# Nanobody side chains at the interface with a DUF4087 domain

The target was a DUF4087 domain-containing protein from unclassified Cyanobacteriota.

Target sequence: MNQKLIKTLGLWVGLMIFSGSPAYAVEKRCGWIDNPTPANWFLTDRNNTWTISAQGGYQAKGMDKIPDVTTGQFIKTNGNYGYACGCMNVTTDKRKKRIIQIQSFTQLKLNQCRTDRSLPPR

Starting nanobody, numbered sequentially along the chain: QVQLVESGGGLVQPGGSLRLSCAASGSIPPPHAAGWYRQAPGEQRESVASMDSRDKTDYADSVKGRFTISRDNAKNTVALQMNSLKPEDTAVYYCHAFMFVDHYIKFYWGQGTQVTVSS

Predicted starting complex, target first:
């Protein structure tokens, strides 16, 4: 019986290796949901502004998870365009500051973003 | 502090031309996107022309072939050349831009410039 092998360290190192994170972990991000003009959608949270879609062809997967946000807790700044407050479960491209995939969306009351000191004012 | 300032509006006869210009006051990064929007009395504001940071343009169907959006990066200005003007083009024209400042998006509207096309 070989009790001195580094096998115990190797086993625990192997277990630590299994705890690695996937490249696109799902994140909950909350803040301002901006749709200022056609085809342009952004999420502004405590960290930065994330592009959801932009004119010129970028569009995150799962845009259909965003409901009609204009029916109450919404500020019109440009016809039927404007901003709301919300949370999203998403995957992100950190380098490009883009939303890759939307998995879910929850609209919040505007006051939740207005009173959040970590967010820029609207 | 950035402000957008439009110029070049006025009164013109049908078939005439106008050139609108939009300049930013102060030092700003290049816009992520900029464009022209218009609002006639009793109507909703509508997109007329837009340009992104890669100079990709988009036009409303009603102005295609008559209007041209352009920019001068050295002067940080955006222009709208409006040819073959029609009475239906009568509106207040607004410049809009958004850009990233310190990791956050900022939205800017100009005050608007009146364009009136009448015979």
């Amino acid at each position: 019986m070989n009790q001195k092998l580094i096998k115990t360290l190797g086993l625990w190192v192997g277990l630590m290796i299994f705890s690695g994170s996937p490249a696109y972990a799902v994140e909950k991000r909350c803040g301002w949901i901006d749709n200022p003009t056609p085809a342009n959608w952004f999420l502004t949270d405590r960290n930065n502004t994330w592009t959801i879609s932009a004119q010129g062809g970028y569009q995150a997967k799962g845009m259909d998870k965003i409901p009609d946000v204009t029916t109450g807790q919404f500020i019109k700044t440009n016809g039927n365009y404007g901003y709301a407050c919300g949370c999203m479960n998403v995957t992100t491209d950190k380098r490009k500051k883009r939303i890759i995939q939307i998995q879910s969306f929850t609209q919040l009351k505007l006051n939740q973003c207005r009173t959040d000191r970590s967010l820029p004012p609207r | 502090q950035v402000q957008l300032v439009e110029s070049g509006g006025g009164l013109v006869q049908p078939g005439g031309s106008l050139r609108l210009s939009c300049a930013a006051s102060g030092s700003i990064p290049p816009p992520h996107a900029a464009g022209w929007y218009r609002q006639a009395p009793g109507e909703q504001r509508e997109s007329v022309a837009s340009m992104d940071s890669r100079d990709k343009t988009d036009y409303a169907d009603s102005v295609k072939g008559r209007f041209t959006i352009s920019r001068d990066n050295a002067k940080n200005t955006v222009a709208l050349q409006m040819n073959s003007l029609k009475p239906e083009d009568t509106a207040v024209y607004y410049c809009h831009a958004f850009m990233f400042v310190d990791h956050y998006i900022k939205f800017y509207w100009g005050q608007g410039t009146q364009v009136t096309v009448s015979s």

All structures and changes in binding described here were predicted computationally, and none was measured by experiment.

## CDR3 and the target strands around F42

The first trial made the swap F98T in CDR3, and predicted affinity fell sharply relative to the parent, the design being edited. The phenylalanine had rested against N40 and F42 of the target, whereas the variant could not be placed on the target with confidence. A small, polar threonine probably could not cover the surface that the ring had buried.

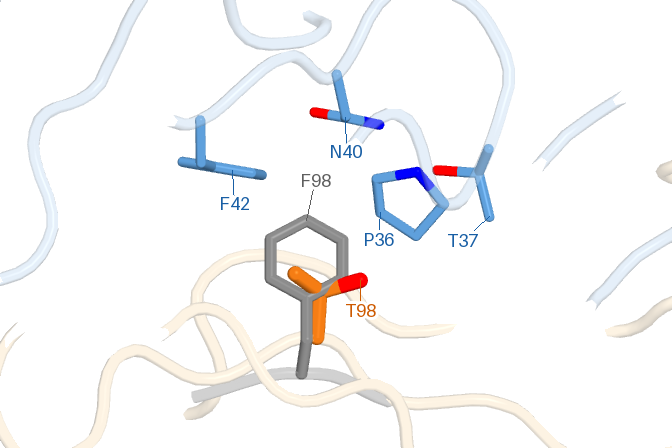
F98T laid onto the parent's pose near target P36, T37, N40 and F42, with the old side chain gray, the new one orange and target residues blue. These views use one predicted model apiece and draw its polar contacts as dashes; the text counts only contacts that most of the models share.

With I105T, further along CDR3, the nanobody was predicted to bind much more weakly. The isoleucine had lain against target F42 and T49, and its backbone had hydrogen-bonded to T49. Threonine could in principle keep that bond, yet no reliable complex emerged, which suggested that the nonpolar side chain mattered.

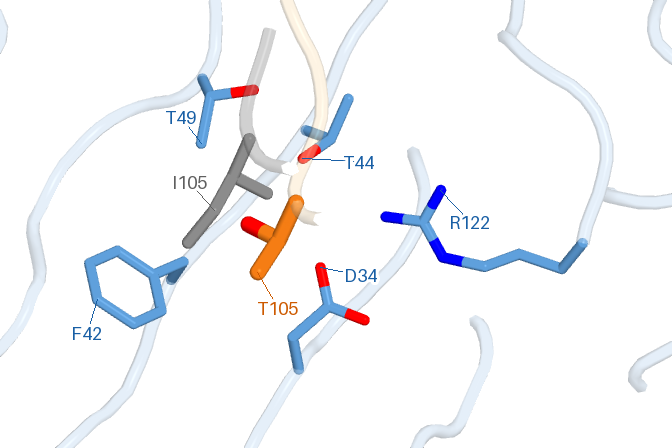
I105T beside target D34, F42, T44 and T49.

I105V also scored far below the parent, and its binding mode was uncertain. Valine is nonpolar and branched like isoleucine but has one carbon fewer. Hydrophobic character alone therefore seemed insufficient, and the side chain may have needed its full length to fit against target F42 and T49.

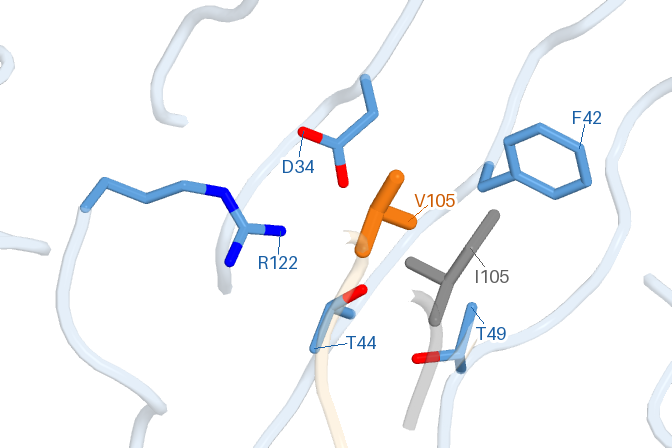
I105V with target F42, T44, T49 and R122.

The next trial combined A33G in CDR1 with Y104F and I105R, and computed binding dropped steeply. Binder A33 had only grazed target Q55, but Y104 had touched target T44, N47, N48 and P120 and hydrogen-bonded to the backbone of D45 and R46. The swaps removed the tyrosine hydroxyl and put a charge where isoleucine had met target F42. With no dependable model of the complex, their effects could not be separated.

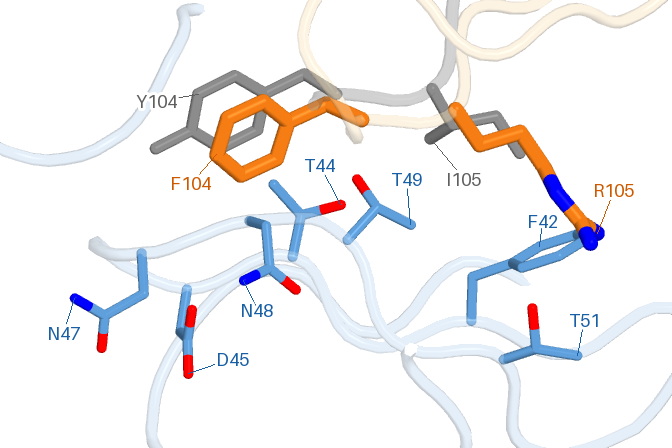
Y104F and I105R laid onto the parent's pose near target F42, T44, D45, N47 and T49.

Y104G, made alone, was expected to be a far weaker binder, and the prediction settled on no clear pose. Glycine removed the ring that had lain between the target's D45–N48 loop and P120, along with its hydroxyl. The lost contacts, perhaps compounded by a more flexible CDR3, were the likely cause.

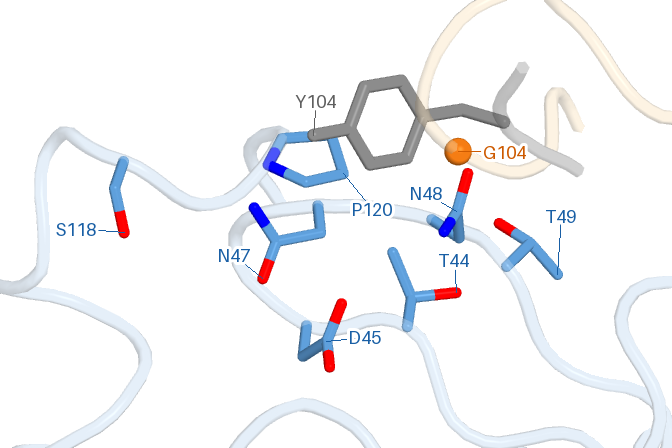
Y104G among target T44, D45, N47, N48 and P120.

## CDR2 and CDR3 around target Q55 and T49

S50Q, D52Y and K56R were introduced together in CDR2, and predicted affinity fell a long way. Binder S50 had hydrogen-bonded to target Q55, while D52 had skimmed target Q55 and G56, and K56 had just reached G56. All the replacements were larger and may have crowded this loop, but the complex was too uncertain to implicate any one of them.

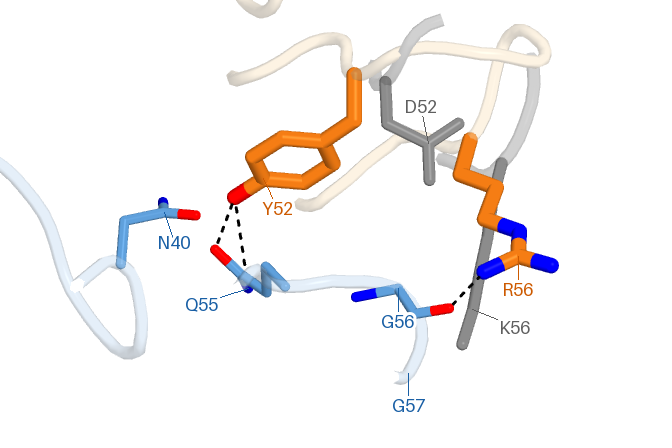
D52Y and K56R near target N40, Q55 and G56.

Pairing F98K with I105H gave a design that scored far below the parent and had no trustworthy pose. Both original side chains had been nonpolar partners of target F42. Burying a lysine and a polar histidine against that ring would plausibly be costly, although either swap might have sufficed.

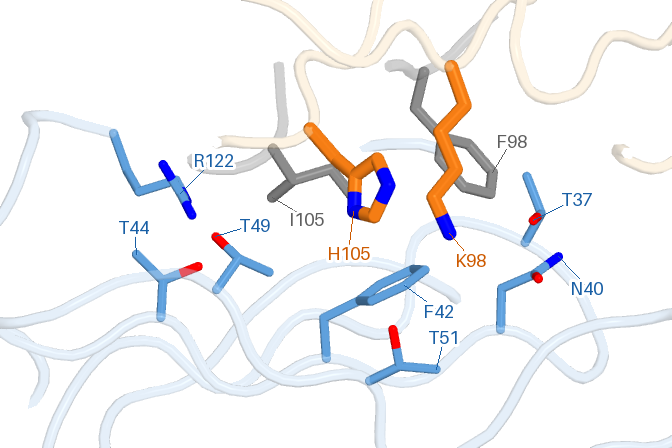
I105H and F98K laid onto the parent's pose around target N40, F42 and T49.

Computed binding went down just as markedly with I105S, which also left the complex poorly defined. Serine offered little to replace the isoleucine's contact with target F42 and T49. Taken with threonine and valine, it indicated that this pose depended on a sizeable hydrophobic side chain at binder position 105.

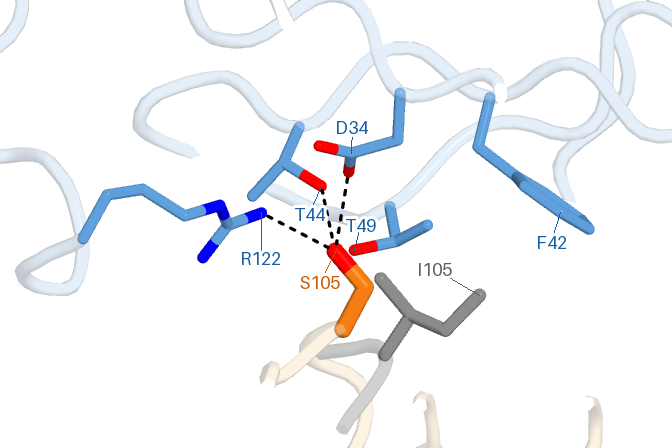
I105S facing target F42, T44 and T49.

The variant carrying S50K and H103L was predicted to bind far more weakly, and it could not be positioned reliably. In the parent, H103 had leaned on target N48, hydrogen-bonded to K97 and paired its backbone with that of T49. Leucine has no side-chain hydrogen-bonding group, and lysine was a long substitute for the serine beside target Q55, so either change could have contributed.

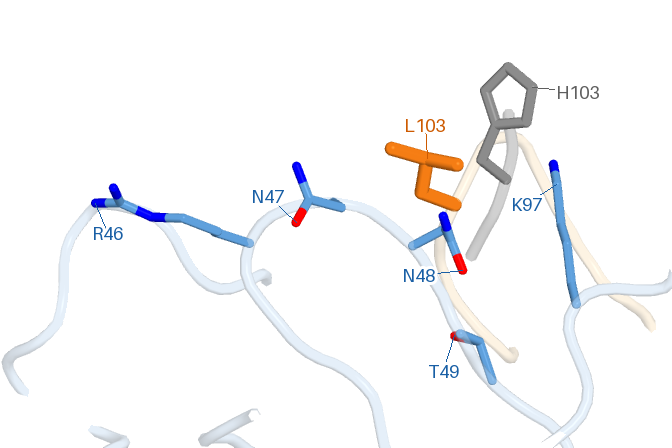
H103L laid onto the parent's pose near target N47, N48, T49 and K97.

With D52S and H103R, predicted affinity rose, and this design became the parent. Binder S52 settled against target Q55 and hydrogen-bonded to its backbone, where the aspartate had made only glancing contact. R103 gave up the bond to target K97 but kept the N48 contact and the T49 backbone pairing, and added hydrogen bonds to the backbone of R46 and N47. Elsewhere, binder F98 gained target P36 and Y104 lost its contact with target N47. Arginine is well suited to donating hydrogen bonds to exposed carbonyls, but both swaps made new contacts and neither could be credited alone.

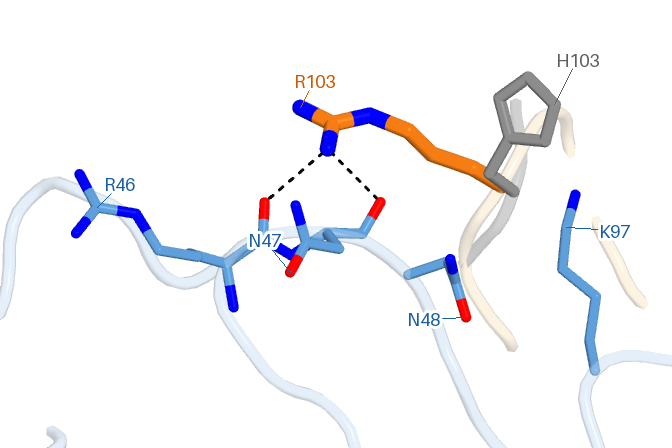
H103R with target R46, N47, N48 and K97.

## The flanks of CDR3 and the CDR2 surface

F107P scored far below this new parent and yielded no credible complex. The phenylalanine had covered target D34 and P36. Proline removed that contact, but it also lacks a backbone NH and restricts the chain, so distortion of the base of CDR3 was a possible explanation.

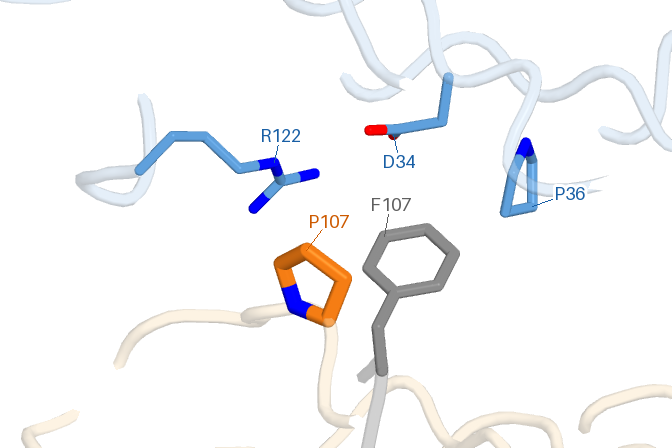
F107P near target D34, P36 and R122.

Combining F98K with R103V produced what was expected to be a much weaker binder, again without a well-defined pose. Lysine replaced the ring lying against target P36, N40 and F42, while valine could not reproduce the arginine's hydrogen bonds to the target's R46 and N47 backbone. Either loss might account for the result.

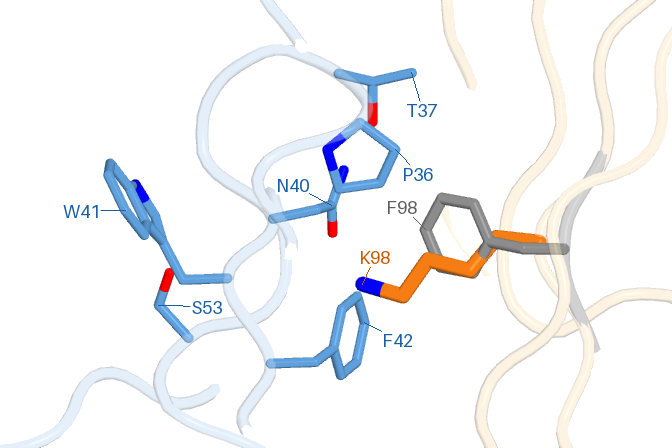
F98K laid onto the parent's pose near target P36, T37, N40 and F42.

D58Q in CDR2 left computed binding essentially unchanged and was not kept. The aspartate had been at the fringe of target P38 and Q55. Glutamine made firmer contact with Q55, but binder S52 stopped resting against that same residue, so one contact appeared simply to have been traded for another.

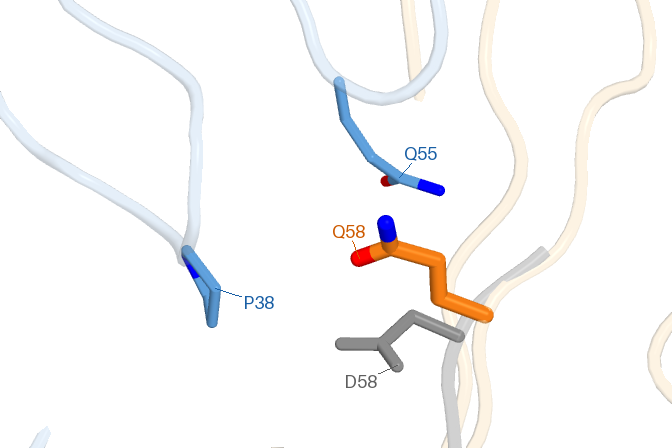
D58Q beside target P38 and Q55.

When F98H and F107I were made together, predicted affinity fell steeply and the pose became uncertain. The two phenylalanines had shared target P36, with F98 also meeting N40 and F42, and F107 meeting D34. Histidine is aromatic but smaller and more polar, so the result was consistent with a need for phenylalanine at binder position 98, though F107I could also have been responsible.

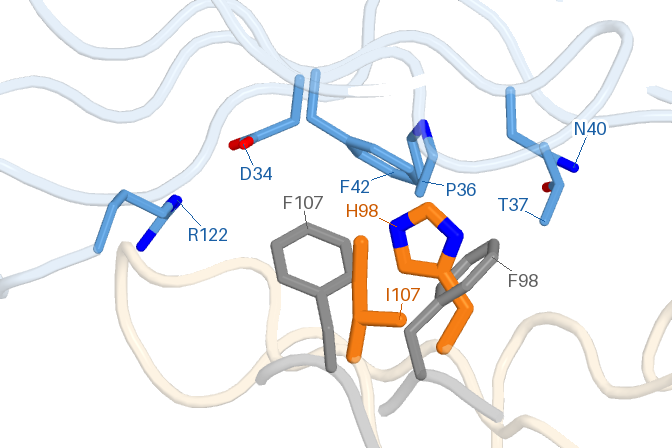
F98H and F107I laid onto the parent's pose near target D34, P36, N40 and F42.

The S50I variant was predicted to bind more weakly than the parent. Isoleucine made contact with target T37 and Q55 but could not form the serine's hydrogen bond to Q55. The added nonpolar contact apparently did not compensate for that bond.

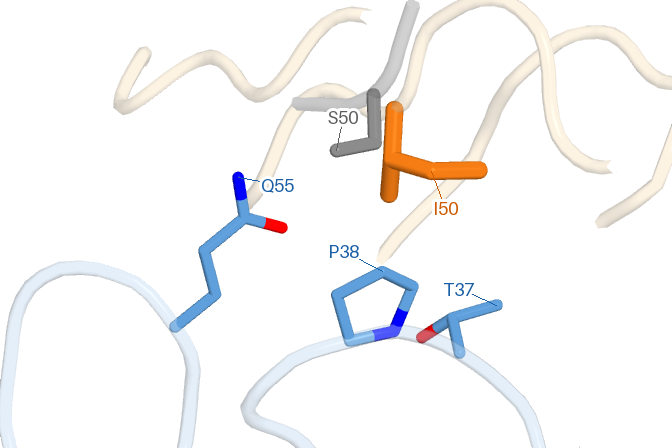
S50I with target T37, P38 and Q55.

K56Y raised computed binding and was carried forward. Lysine had touched only target G56, whereas tyrosine spread across both Q55 and G56. Glycine leaves its backbone exposed, and a flat ring probably covered it better than a flexible, charged chain. The gain came even though binder S52 no longer rested against target Q55 and R103 lost its bond to the target's R46 backbone.

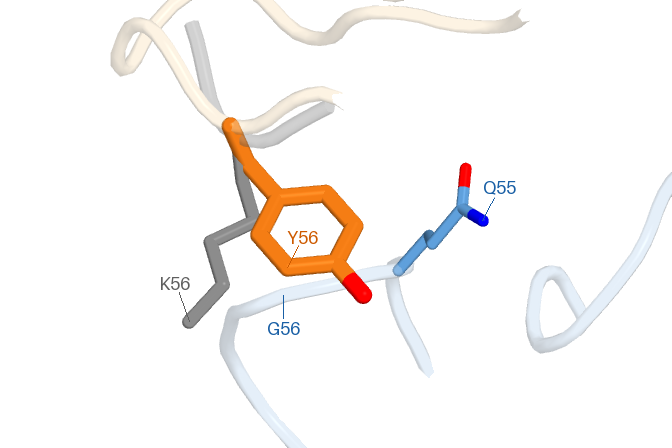
K56Y against target Q55 and G56.

## CDR1 and CDR3 at the center of the interface

A33V and A34M in CDR1 were combined with F107E, and the design was expected to be a far stronger binder, so it became the parent. Binder V33 reached target Q55, which the alanine had not steadily touched, while M34 made no consistent target contact. E107 exchanged the ring's contacts with target D34 and P36 for a hydrogen bond to T77.

The nanobody also shifted on the target. Its framework Y37 gained a hydrogen bond to target N78, S52 returned to target Q55, and Y56 formed a backbone hydrogen bond with that glutamine. Binder R103 lost its backbone pairing with target T49, and Y104 lost target T44 and the bond to R46. The improvement may have arisen from this repositioning as a whole and could not be assigned to one swap. It did show that an aromatic residue at binder position 107 was not indispensable.

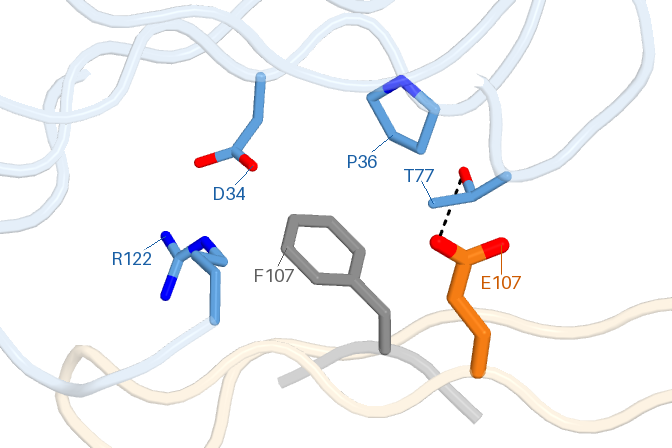
F107E near target D34, P36, T77 and R122.

With F100I and V101R in CDR3, predicted affinity fell sharply and the nanobody adopted a different pose. F100 had spanned target D34, F42 and T49; isoleucine kept D34 and F42 but met P36 in place of T49. Binder V101 had made no steady target contact, and arginine only brushed target P36. Loss of the broad ring may have unseated the loop, although an effect of the arginine could not be excluded.

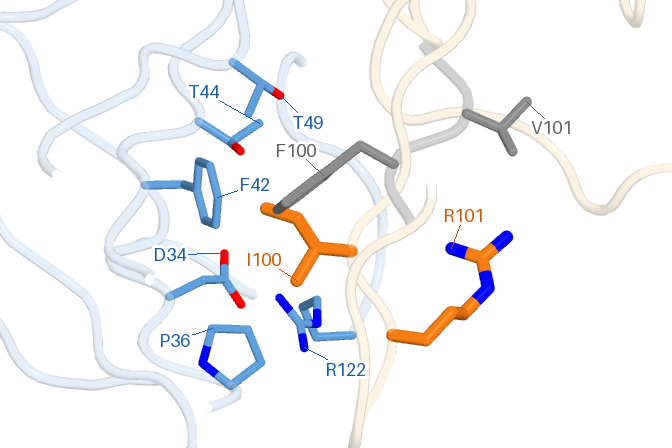
F100I and V101R near target D34, P36, F42 and T49.

## The resulting interface

The best design carried A33V, A34M, D52S, K56Y, H103R and F107E. It was predicted to bind far more tightly than the starting nanobody, with a confidently modelled interface.

Final sequence: QVQLVESGGGLVQPGGSLRLSCAASGSIPPPHVMGWYRQAPGEQRESVASMSSRDYTDYADSVKGRFTISRDNAKNTVALQMNSLKPEDTAVYYCHAFMFVDRYIKEYWGQGTQVTVSS

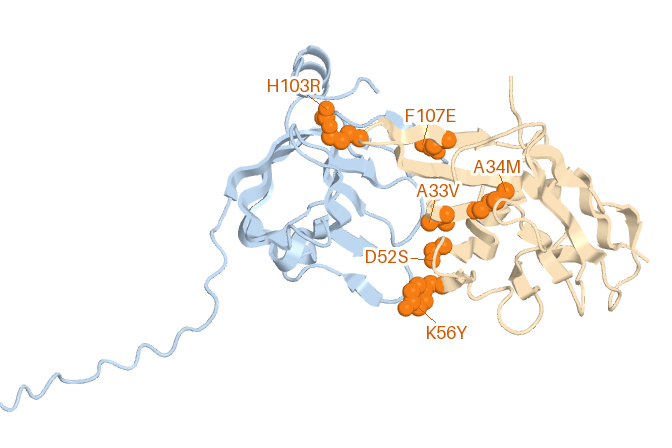
The final complex, with the target pale blue, the binder pale orange and side chains that differ from the start shown as orange spheres.

The predictions favored a nonpolar CDR3 core over the target's P36 and F42. Binder F98 covered target P36, T37, N40 and F42, and F100 covered D34, F42 and T49. Binder I105 tolerated none of the smaller residues tried in the original pose, although it ultimately lay against target P36 and R122.

Beside this core, the models favored a long hydrogen-bond donor at binder position 103 and a large ring at 104. In the final pose, R103 bonded to the backbone of target D45 and S118, while Y104 rested on target P120 and P121.

Target Q55 anchored another patch, where the favored arrangement was a hydrogen-bonding serine at binder position 50, compact S52 and V33 alongside, and Y56 extending over target G56. On the remaining edge, binder E107 bonded to target T77, and framework Y37 and W109 held target N78.

The predictions argued against shrinking binder residues 98, 104 or 105, replacing S50 with a bulky hydrophobic residue, or putting proline at 107. Less directly, they also disfavored replacing F100 or placing charged side chains against target F42.